# Mutating an antibody Fv against a Salinibacter XRE-family regulator

The target was a Salinibacter transcriptional regulator with an XRE-family HTH domain.

Target sequence: MSRKQIDAPLQPQEAFGKAVRLRRHELELSQEELGARCDLDRTYISGIERGERNPTIQTIWVFADGLEIASHALLERTEKRIEQAKEEKGDP

Starting Fv, numbered sequentially along each chain: VH: QITLKESGPTLVKPTQTLTLTCSFSGFSLDTFQMGVGWIRQPPGKALEWLALINWQDKKKHTTSLKTRLTISKDTSKNQVVLTMTNMDPVDTATYYCARGRGRDFRPYKIKAIWGQGTTVTVSS VL: ELVLTQPPSVSAAPGQKVTISCSGSSSKQKPVLVSWYQQLPGTAPKLLIYDNKRRPSGIPDRFSGSKSGTSATLGITGLQTGDEADYYCGTKDADIRLTVFGGGTELTVL

Predicted complex (target, then binder):
């Protein structure tokens, strides 16, 4: 995206989507392949990764399972994305 | 020890309804992401998934047989029941129940375990 | 519904390598994640490969899997007489969300 993100804080579902996308890339999975693991459509995966969907706790566990990572570790990565976004906006 | 055992009639006549029971021990179908399903194999032919029920009581059925199949669970008895209507000689097969991951049976945290199978012959 | 096609049989000598192919597509879908199963006579199937190329714990690395386009391949090196079995590929059909299986391949070790 060529536009800079506005100065709003990164929301939890947006950070979760970034954490999911990053982990999916670590595993070298396509969105279609992650969808097959999670029993979810590719479009749903894409919506989660873009932060357009606010996942339930059960959905978080489904993603953690499909991404072969503990649910707490996926949430820890989510929190780190939020902290990194604060640093990138120059508010340490 | 985890076990699954199939029970039901071994001989049915055409048009009759088959009811098979999977009795299991050593795990609960209420366990997160757990599923139990039914697979059959006609003599000398390929495996075919029939139906699957998961910890949330969500059900999947193979398309070609979905109008003939009903799957249900009784978690208090550790049982899953498959009912198949309008039996025909082509339905002669060994029927297996198996547990595994309720979405994909991928061997992550929940290993698939199969029963020994029960042979059902459909003959007039 | 997705249909998976395998050769009906393959054979090779002990110590040799064999490959078993699995191909499929339909007007609506193609295989995304392919699994492979070994079925010894009179037993339930055993998972050898999942997610195209991954081995479950306890499966030796002489079993390998790969996928390209609509085709998948099981490779077995260092063939042993105990490898004589039927081998099935499987993949989740996107509509019914259950595994559909190929017709199976009978491996003979001569």
């Amino acid at each position: 995206m060529s536009r800079k993100q506005i100065d709003a804080p990164l929301q939890p579902q947006e950070a979760f989507g970034k954490a999911v996308r990053l982990r999916r890339h670590e595993l070298e999975l396509s969105q279609e392949e992650l969808g097959a693991r999670c029993d979810l459509d590719r479009t749903y995966i894409s919506g989660i990764e873009r932060g357009e969907r606010n996942p339930t706790i059960q959905t978080i566990w489904v993603f953690a399972d499909g991404l072969e990572i503990a649910s707490h570790a996926l949430l820890e990565r989510t929190e780190k994305r939020i902290e990194q976004a604060k640093e990138e906006k120059g508010d340490p | 020890q985890i076990t699954l055992k199939e029970s039901g009639p071994t001989l049915v006549k055409p048009t009759q309804t088959l009811t098979l029971t999977c009795s299991f021990s050593g795990f609960s179908l209420d366990t997160f992401q757990m599923g139990v399903g039914w697979i059959r194999q006609p003599p000398g032919k390929a495996l075919e998934w029939l139906a699957l029920i998961n910890w949330q009581d969500k059900k999947k059925h193979t398309t070609s047989l979905k109008t003939r199949l009903t799957i249900s669970k009784d978690t208090s008895k550790n049982q899953v029941v498959l009912t198949m209507t309008n039996m025909d000689p082509v339905d002669t097969a060994t029927y297996y129940c198996a547990r595994g991951r309720g979405r994909d049976f991928r061997p992550y945290k929940i290993k698939a375990i199969w029963g020994q199978g029960t042979t059902v012959t459909v003959s007039s | 519904e997705l249909v998976l096609t395998q050769p009906p049989s393959v054979s090779a000598a002990p110590g040799q390598k064999v490959t078993i192919s699995c191909s499929g597509s339909s007007s609506k879908q193609k295989p995304v994640l392919v699994s492979w199963y070994q079925q010894l006579p009179g037993t339930a199937p055993k998972l050898l490969i999942y997610d195209n190329k991954r081995r479950p714990s306890g499966i030796p690395d002489r079993f390998s899997g790969s996928k390209s386009g609509t085709s998948a391949t099981l490779g077995i090196t260092g063939l042993q007489t105990g490898d004589e079995a039927d081998y099935y590929c499987g993949t989740k059909d996107a509509d019914i969300r259950l595994t559909v299986f190929g017709g199976g391949t009978e491996l003979t070790v001569l």

All structures and outcomes below were predicted computationally, and none was tested in an experiment.

## K to A at VL position 92

Predicted affinity decreased with K to A at VL position 92. In CDR-L3, the lysine had formed a salt bridge with target D39, whereas alanine made no lasting contact. Losing that charge pair probably explained the drop, and the starting Fv remained the template.

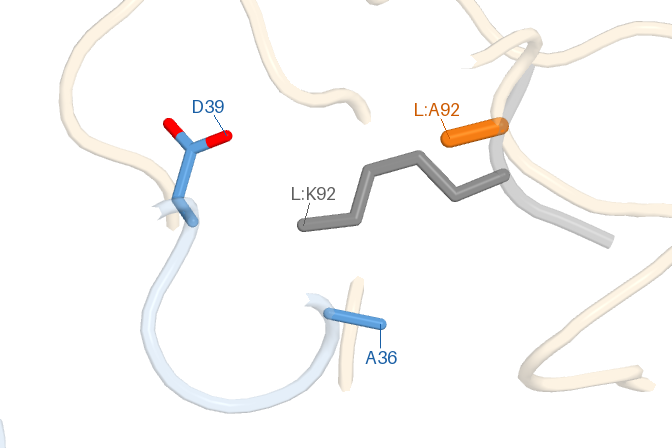
K to A at VL position 92, with the old side chain gray, the new one orange, and target A36 and D39 blue. Each close-up shows one of several predicted models, with close polar atoms joined by dashes; the text follows the consensus of the predictions, so the two can differ.

## Q to L at VH position 33, K to E at VH 58

The modelled interaction got stronger with these mutations, and the candidate became the template. In CDR-H1, leucine rested against target D65, as glutamine had. In CDR-H2, glutamate replaced an unengaged lysine and sat near the similarly charged target D39. These contacts did not explain the gain, and neither mutation was tested alone.

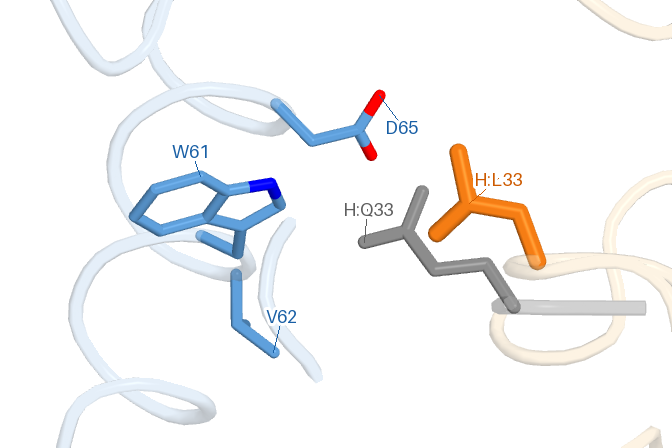
Q to L at VH position 33, with target W61, V62 and D65.

## R to A at VH position 106, R to K at VL 97

This pair was expected to reduce affinity and was discarded. VH R106, in CDR-H3, had lain against target R37 despite their shared charge, while forming a salt bridge with target E68. Alanine did neither. VL K97 preserved a bridge to target D39, but VH K60 lost its own, so several losses may have contributed.

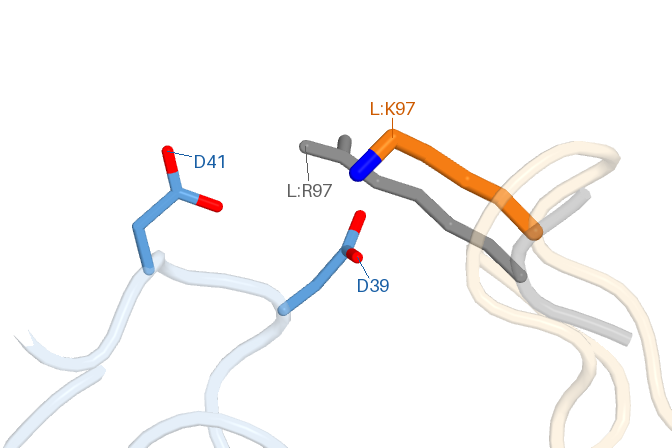
R to K at VL position 97, with target D39 and D41.

## R to A at VH position 103

Predicted affinity increased with this single CDR-H3 mutation, which joined the template. Arginine had touched target D39 and V62, and alanine gave up both. However, VH F32 now reached target V62, and VL R97 reached target L40. Removing a bulky side chain may have let others settle against these hydrophobic residues.

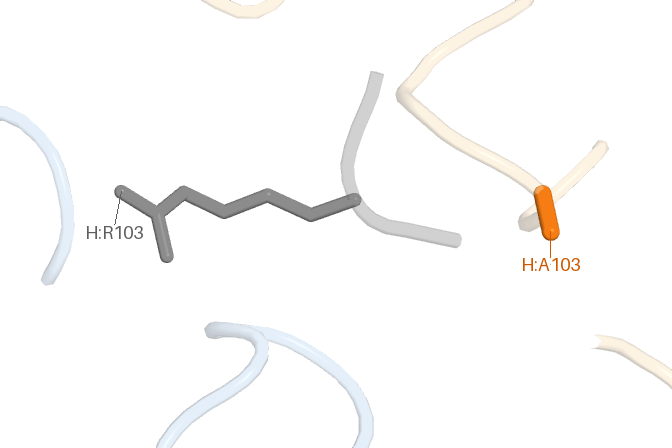
R to A at VH position 103, with the old binder overlaid on the new pose.

## R to G at VH position 106, Y to I at VH 108, R to K at VL 97

Together, these mutations weakened the modelled interaction, leaving the template unchanged. Glycine lost the arginine's contacts with target R37 and E68, and isoleucine lost the tyrosine's packing against target D65 and E68. VL K97 still paired with target D39 but no longer reached L40 or D41. Reduced contact with both acidic patches was a plausible cause.

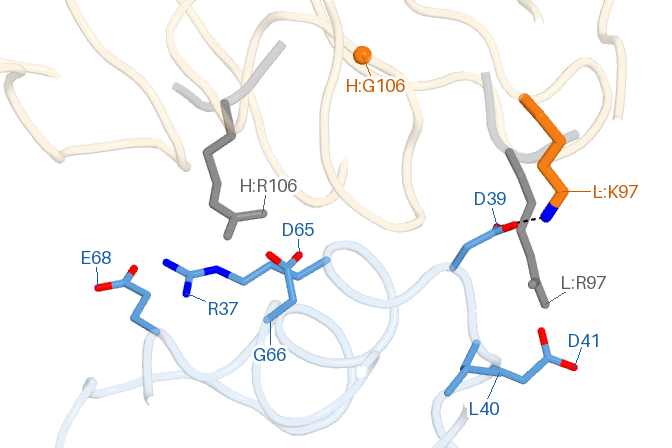
R to K at VL position 97 and R to G at VH 106, with target residues including R37, D39, D41 and E68.

## D to P at VH position 104, R to H at VH 106

Predicted affinity fell for this candidate, and it was dropped. VH position 104 only grazed the target with either side chain. Histidine at VH 106, shorter than arginine and mostly neutral, merely brushed target R37 and lacked the bridge to E68. Proline may also have constrained the loop.

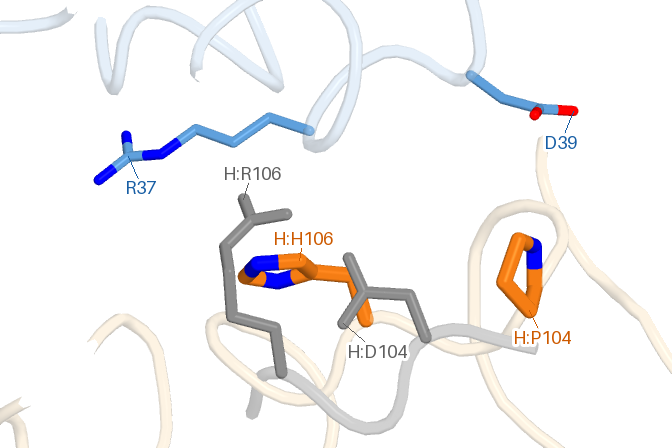
R to H at VH position 106 and D to P at VH 104, overlaid near target R37 and D39.

## R to S at VH position 106

On its own, this mutation was expected to reduce affinity, so arginine stayed. Serine kept neither the packing against target R37 nor the salt bridge with E68. This isolated change suggested that a long, positive side chain was worth any repulsion from target R37.

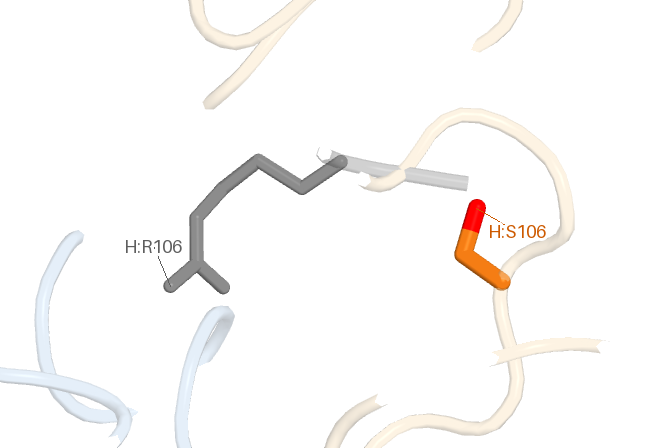
R to S at VH position 106, with the old binder overlaid on the new pose.

## L to K at VL position 33, R to Y at VL 54, R to N at VL 97

The modelled interaction became much weaker, and the template was retained. Previously, VL L33 had touched target E33, VL R54 had paired with target E68, and VL R97 with target D39 and D41. Removing both arginines may have been costly, but the candidate could not be placed reliably on the target, leaving its contacts unknown.

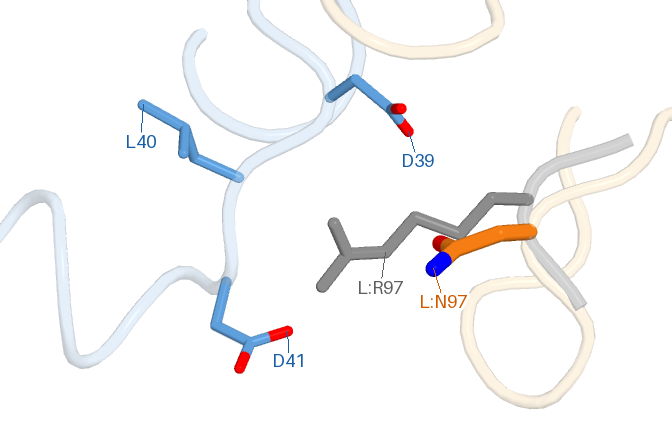
R to N at VL position 97, overlaid on the template's pose beside target D39, L40 and D41.

## F to I at VH position 32, R to H at VH 101, D to H at VL 51

Predicted affinity decreased sharply, and none of these mutations was kept. VH I32 still touched target W61 but exchanged V62 for Q58. The histidines erased salt bridges from VH R101 to target D65 and from VL D51 to target R37, although VL H51 still leaned against R37. VH R106 also lost its contacts, suggesting a wider disruption.

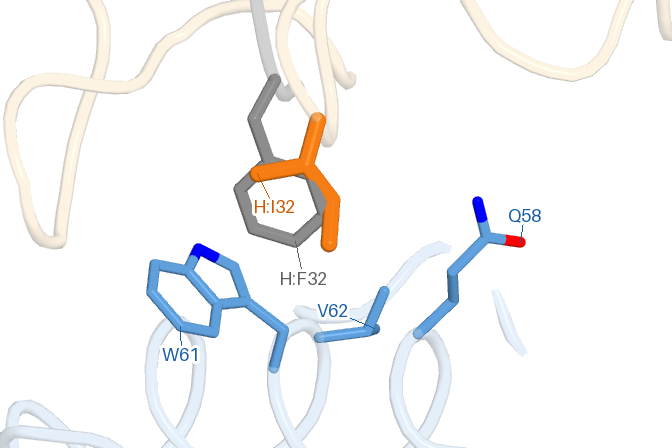
F to I at VH position 32, with target Q58, W61 and V62.

## E to R at VH position 58, R to V at VH 101

This combination weakened the modelled interaction and was set aside. Arginine at VH 58 removed a negative charge near target D39 without gaining a partner. Valine at VH 101 abandoned the bridge to target D65, and VH R106 switched from target E68 to D65, apparently without making up the loss.

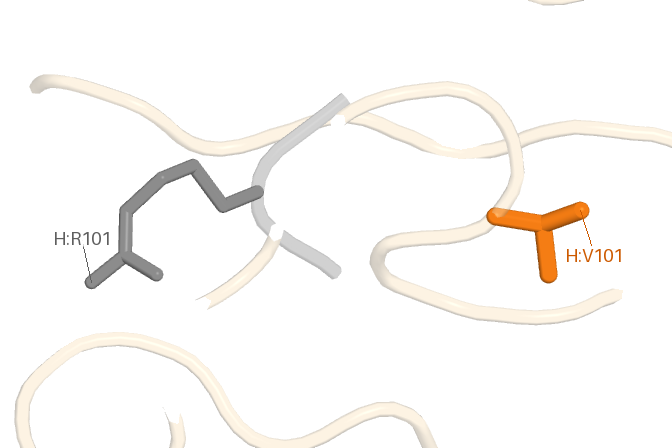
R to V at VH position 101, with the old binder overlaid on the new pose.

## K to Y at VH position 60, R to D at VH 106

A large decrease in predicted affinity ruled out this pair. Neither new residue engaged the target, so the bridges from VH 60 to target D39 and from VH 106 to target E68 disappeared. Aspartate may also have been repelled by the acidic patch that arginine had complemented.

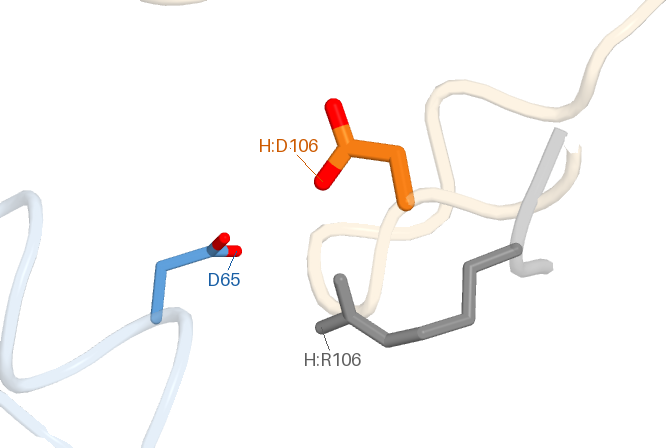
R to D at VH position 106, overlaid near target D65.

## R to Y at VH position 101, R to L at VH 106

These mutations were expected to reduce affinity greatly and were not adopted. Tyrosine hydrogen-bonded to target D65 in place of a salt bridge, while leucine found no stable contact. VH K109 picked up a bridge to target D65, but this apparently could not replace both CDR-H3 arginines.

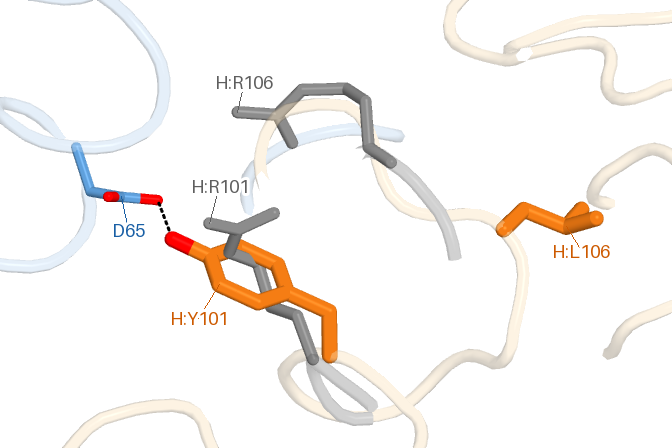
R to L at VH position 106 and R to Y at VH 101, overlaid near target D65.

## R to Q at VH position 106, Y to E at VH 108, R to F at VL 97

The modelled interaction got weaker, so the template stood. Both new VH residues disengaged from the surface around target R37, D65 and E68. VL F97 lay against target D39 and L40 but could not form salt bridges. Each mutation made the Fv less positive, probably a poor match for this largely acidic site.

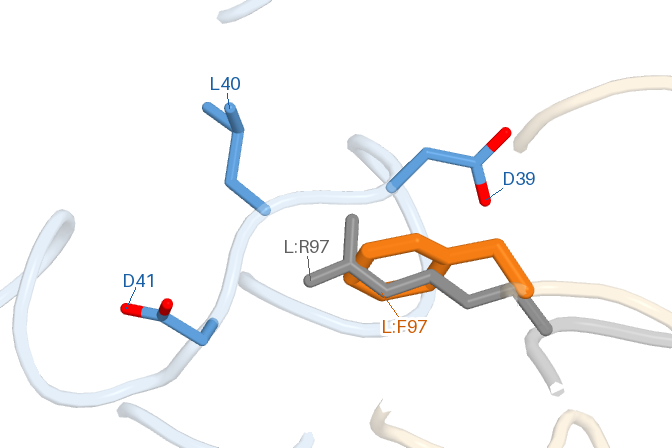
R to F at VL position 97, with target D39, L40 and D41.

## K to Y at VH position 60, A to K at VL 94, R to K at VL 97

This candidate was expected to enhance affinity and became the template. Its mutated residues offered little explanation: VH Y60 lost the bridge to target D39, VL position 94 remained unengaged, and VL K97 only skimmed D39, giving up arginine's salt bridges.

Elsewhere, VH R101 and Y108 gained hydrogen bonds to the backbones of target R37 and I69, respectively, and VH R106 added a bridge to target D65. A better-seated CDR-H3 may have driven the gain. The VH 60 and VL 97 mutations had appeared in discarded candidates, but always alongside the loss of VH R106.

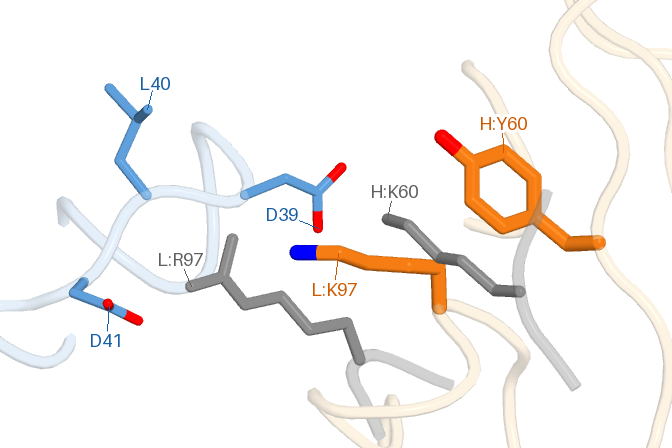
R to K at VL position 97 and K to Y at VH 60, with target D39, L40 and D41.

## D to Q at VL position 51

Predicted affinity dropped steeply with this CDR-L2 mutation, so aspartate stayed. Its salt bridge with target R37 became a hydrogen bond, and VH R106 lost its bridge to target E68. Although close to that glutamate, the aspartate probably helped balance the positive cluster of target R37, VH R106 and VL R54.

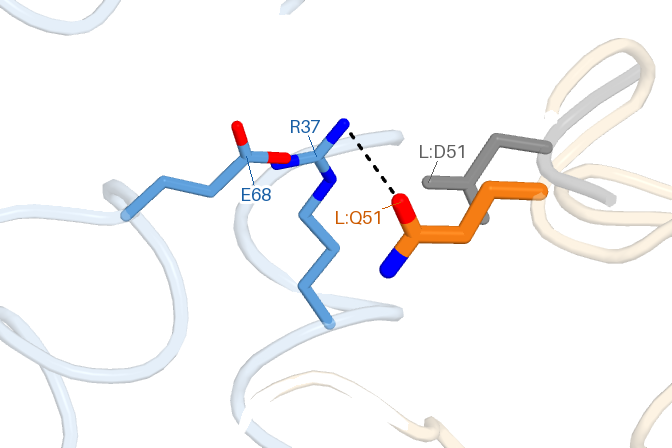
D to Q at VL position 51, with target R37 and E68.

## What the predictions favored

The best design had much higher predicted affinity than the start. In VH, it carried Q to L at position 33, K to E at 58, K to Y at 60 and R to A at 103. In VL, it carried A to K at position 94 and R to K at 97.

Final Fv: VH: QITLKESGPTLVKPTQTLTLTCSFSGFSLDTFLMGVGWIRQPPGKALEWLALINWQDEKYHTTSLKTRLTISKDTSKNQVVLTMTNMDPVDTATYYCARGRGADFRPYKIKAIWGQGTTVTVSS VL: ELVLTQPPSVSAAPGQKVTISCSGSSSKQKPVLVSWYQQLPGTAPKLLIYDNKRRPSGIPDRFSGSKSGTSATLGITGLQTGDEADYYCGTKDKDIKLTVFGGGTELTVL

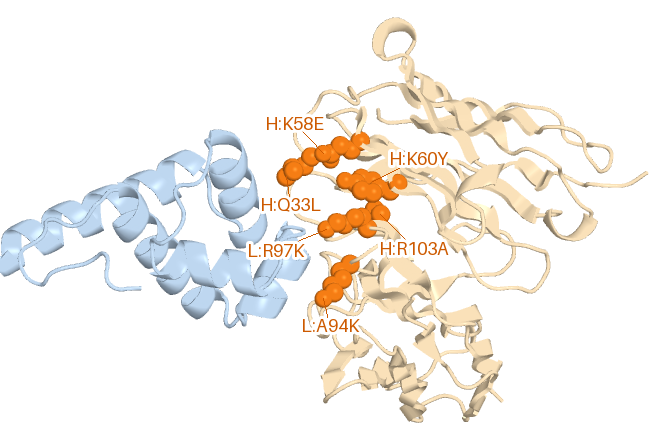
The final complex, with the target pale blue, the binder pale orange and mutated side chains as orange spheres.

The predictions favored positive side chains facing the target's acids: arginines at VH 101 and 106 for D65 and E68, and lysine at VL 92 for D39. Target R37 called for a negative partner, aspartate at VL 51. Single mutations supported the choices at VH 106, VL 92 and VL 51, as well as a small residue at VH 103.

Around these, with less direct evidence, the favored interface placed aromatic VH F32 on target W61 and V62, VH Y108 on target D65 and E68, and hydrophobic VL V32 and L33 along the target helix from E32 to R37. The predictions argued against replacing VH R106, neutralizing VL D51 or trimming VL K92 to alanine.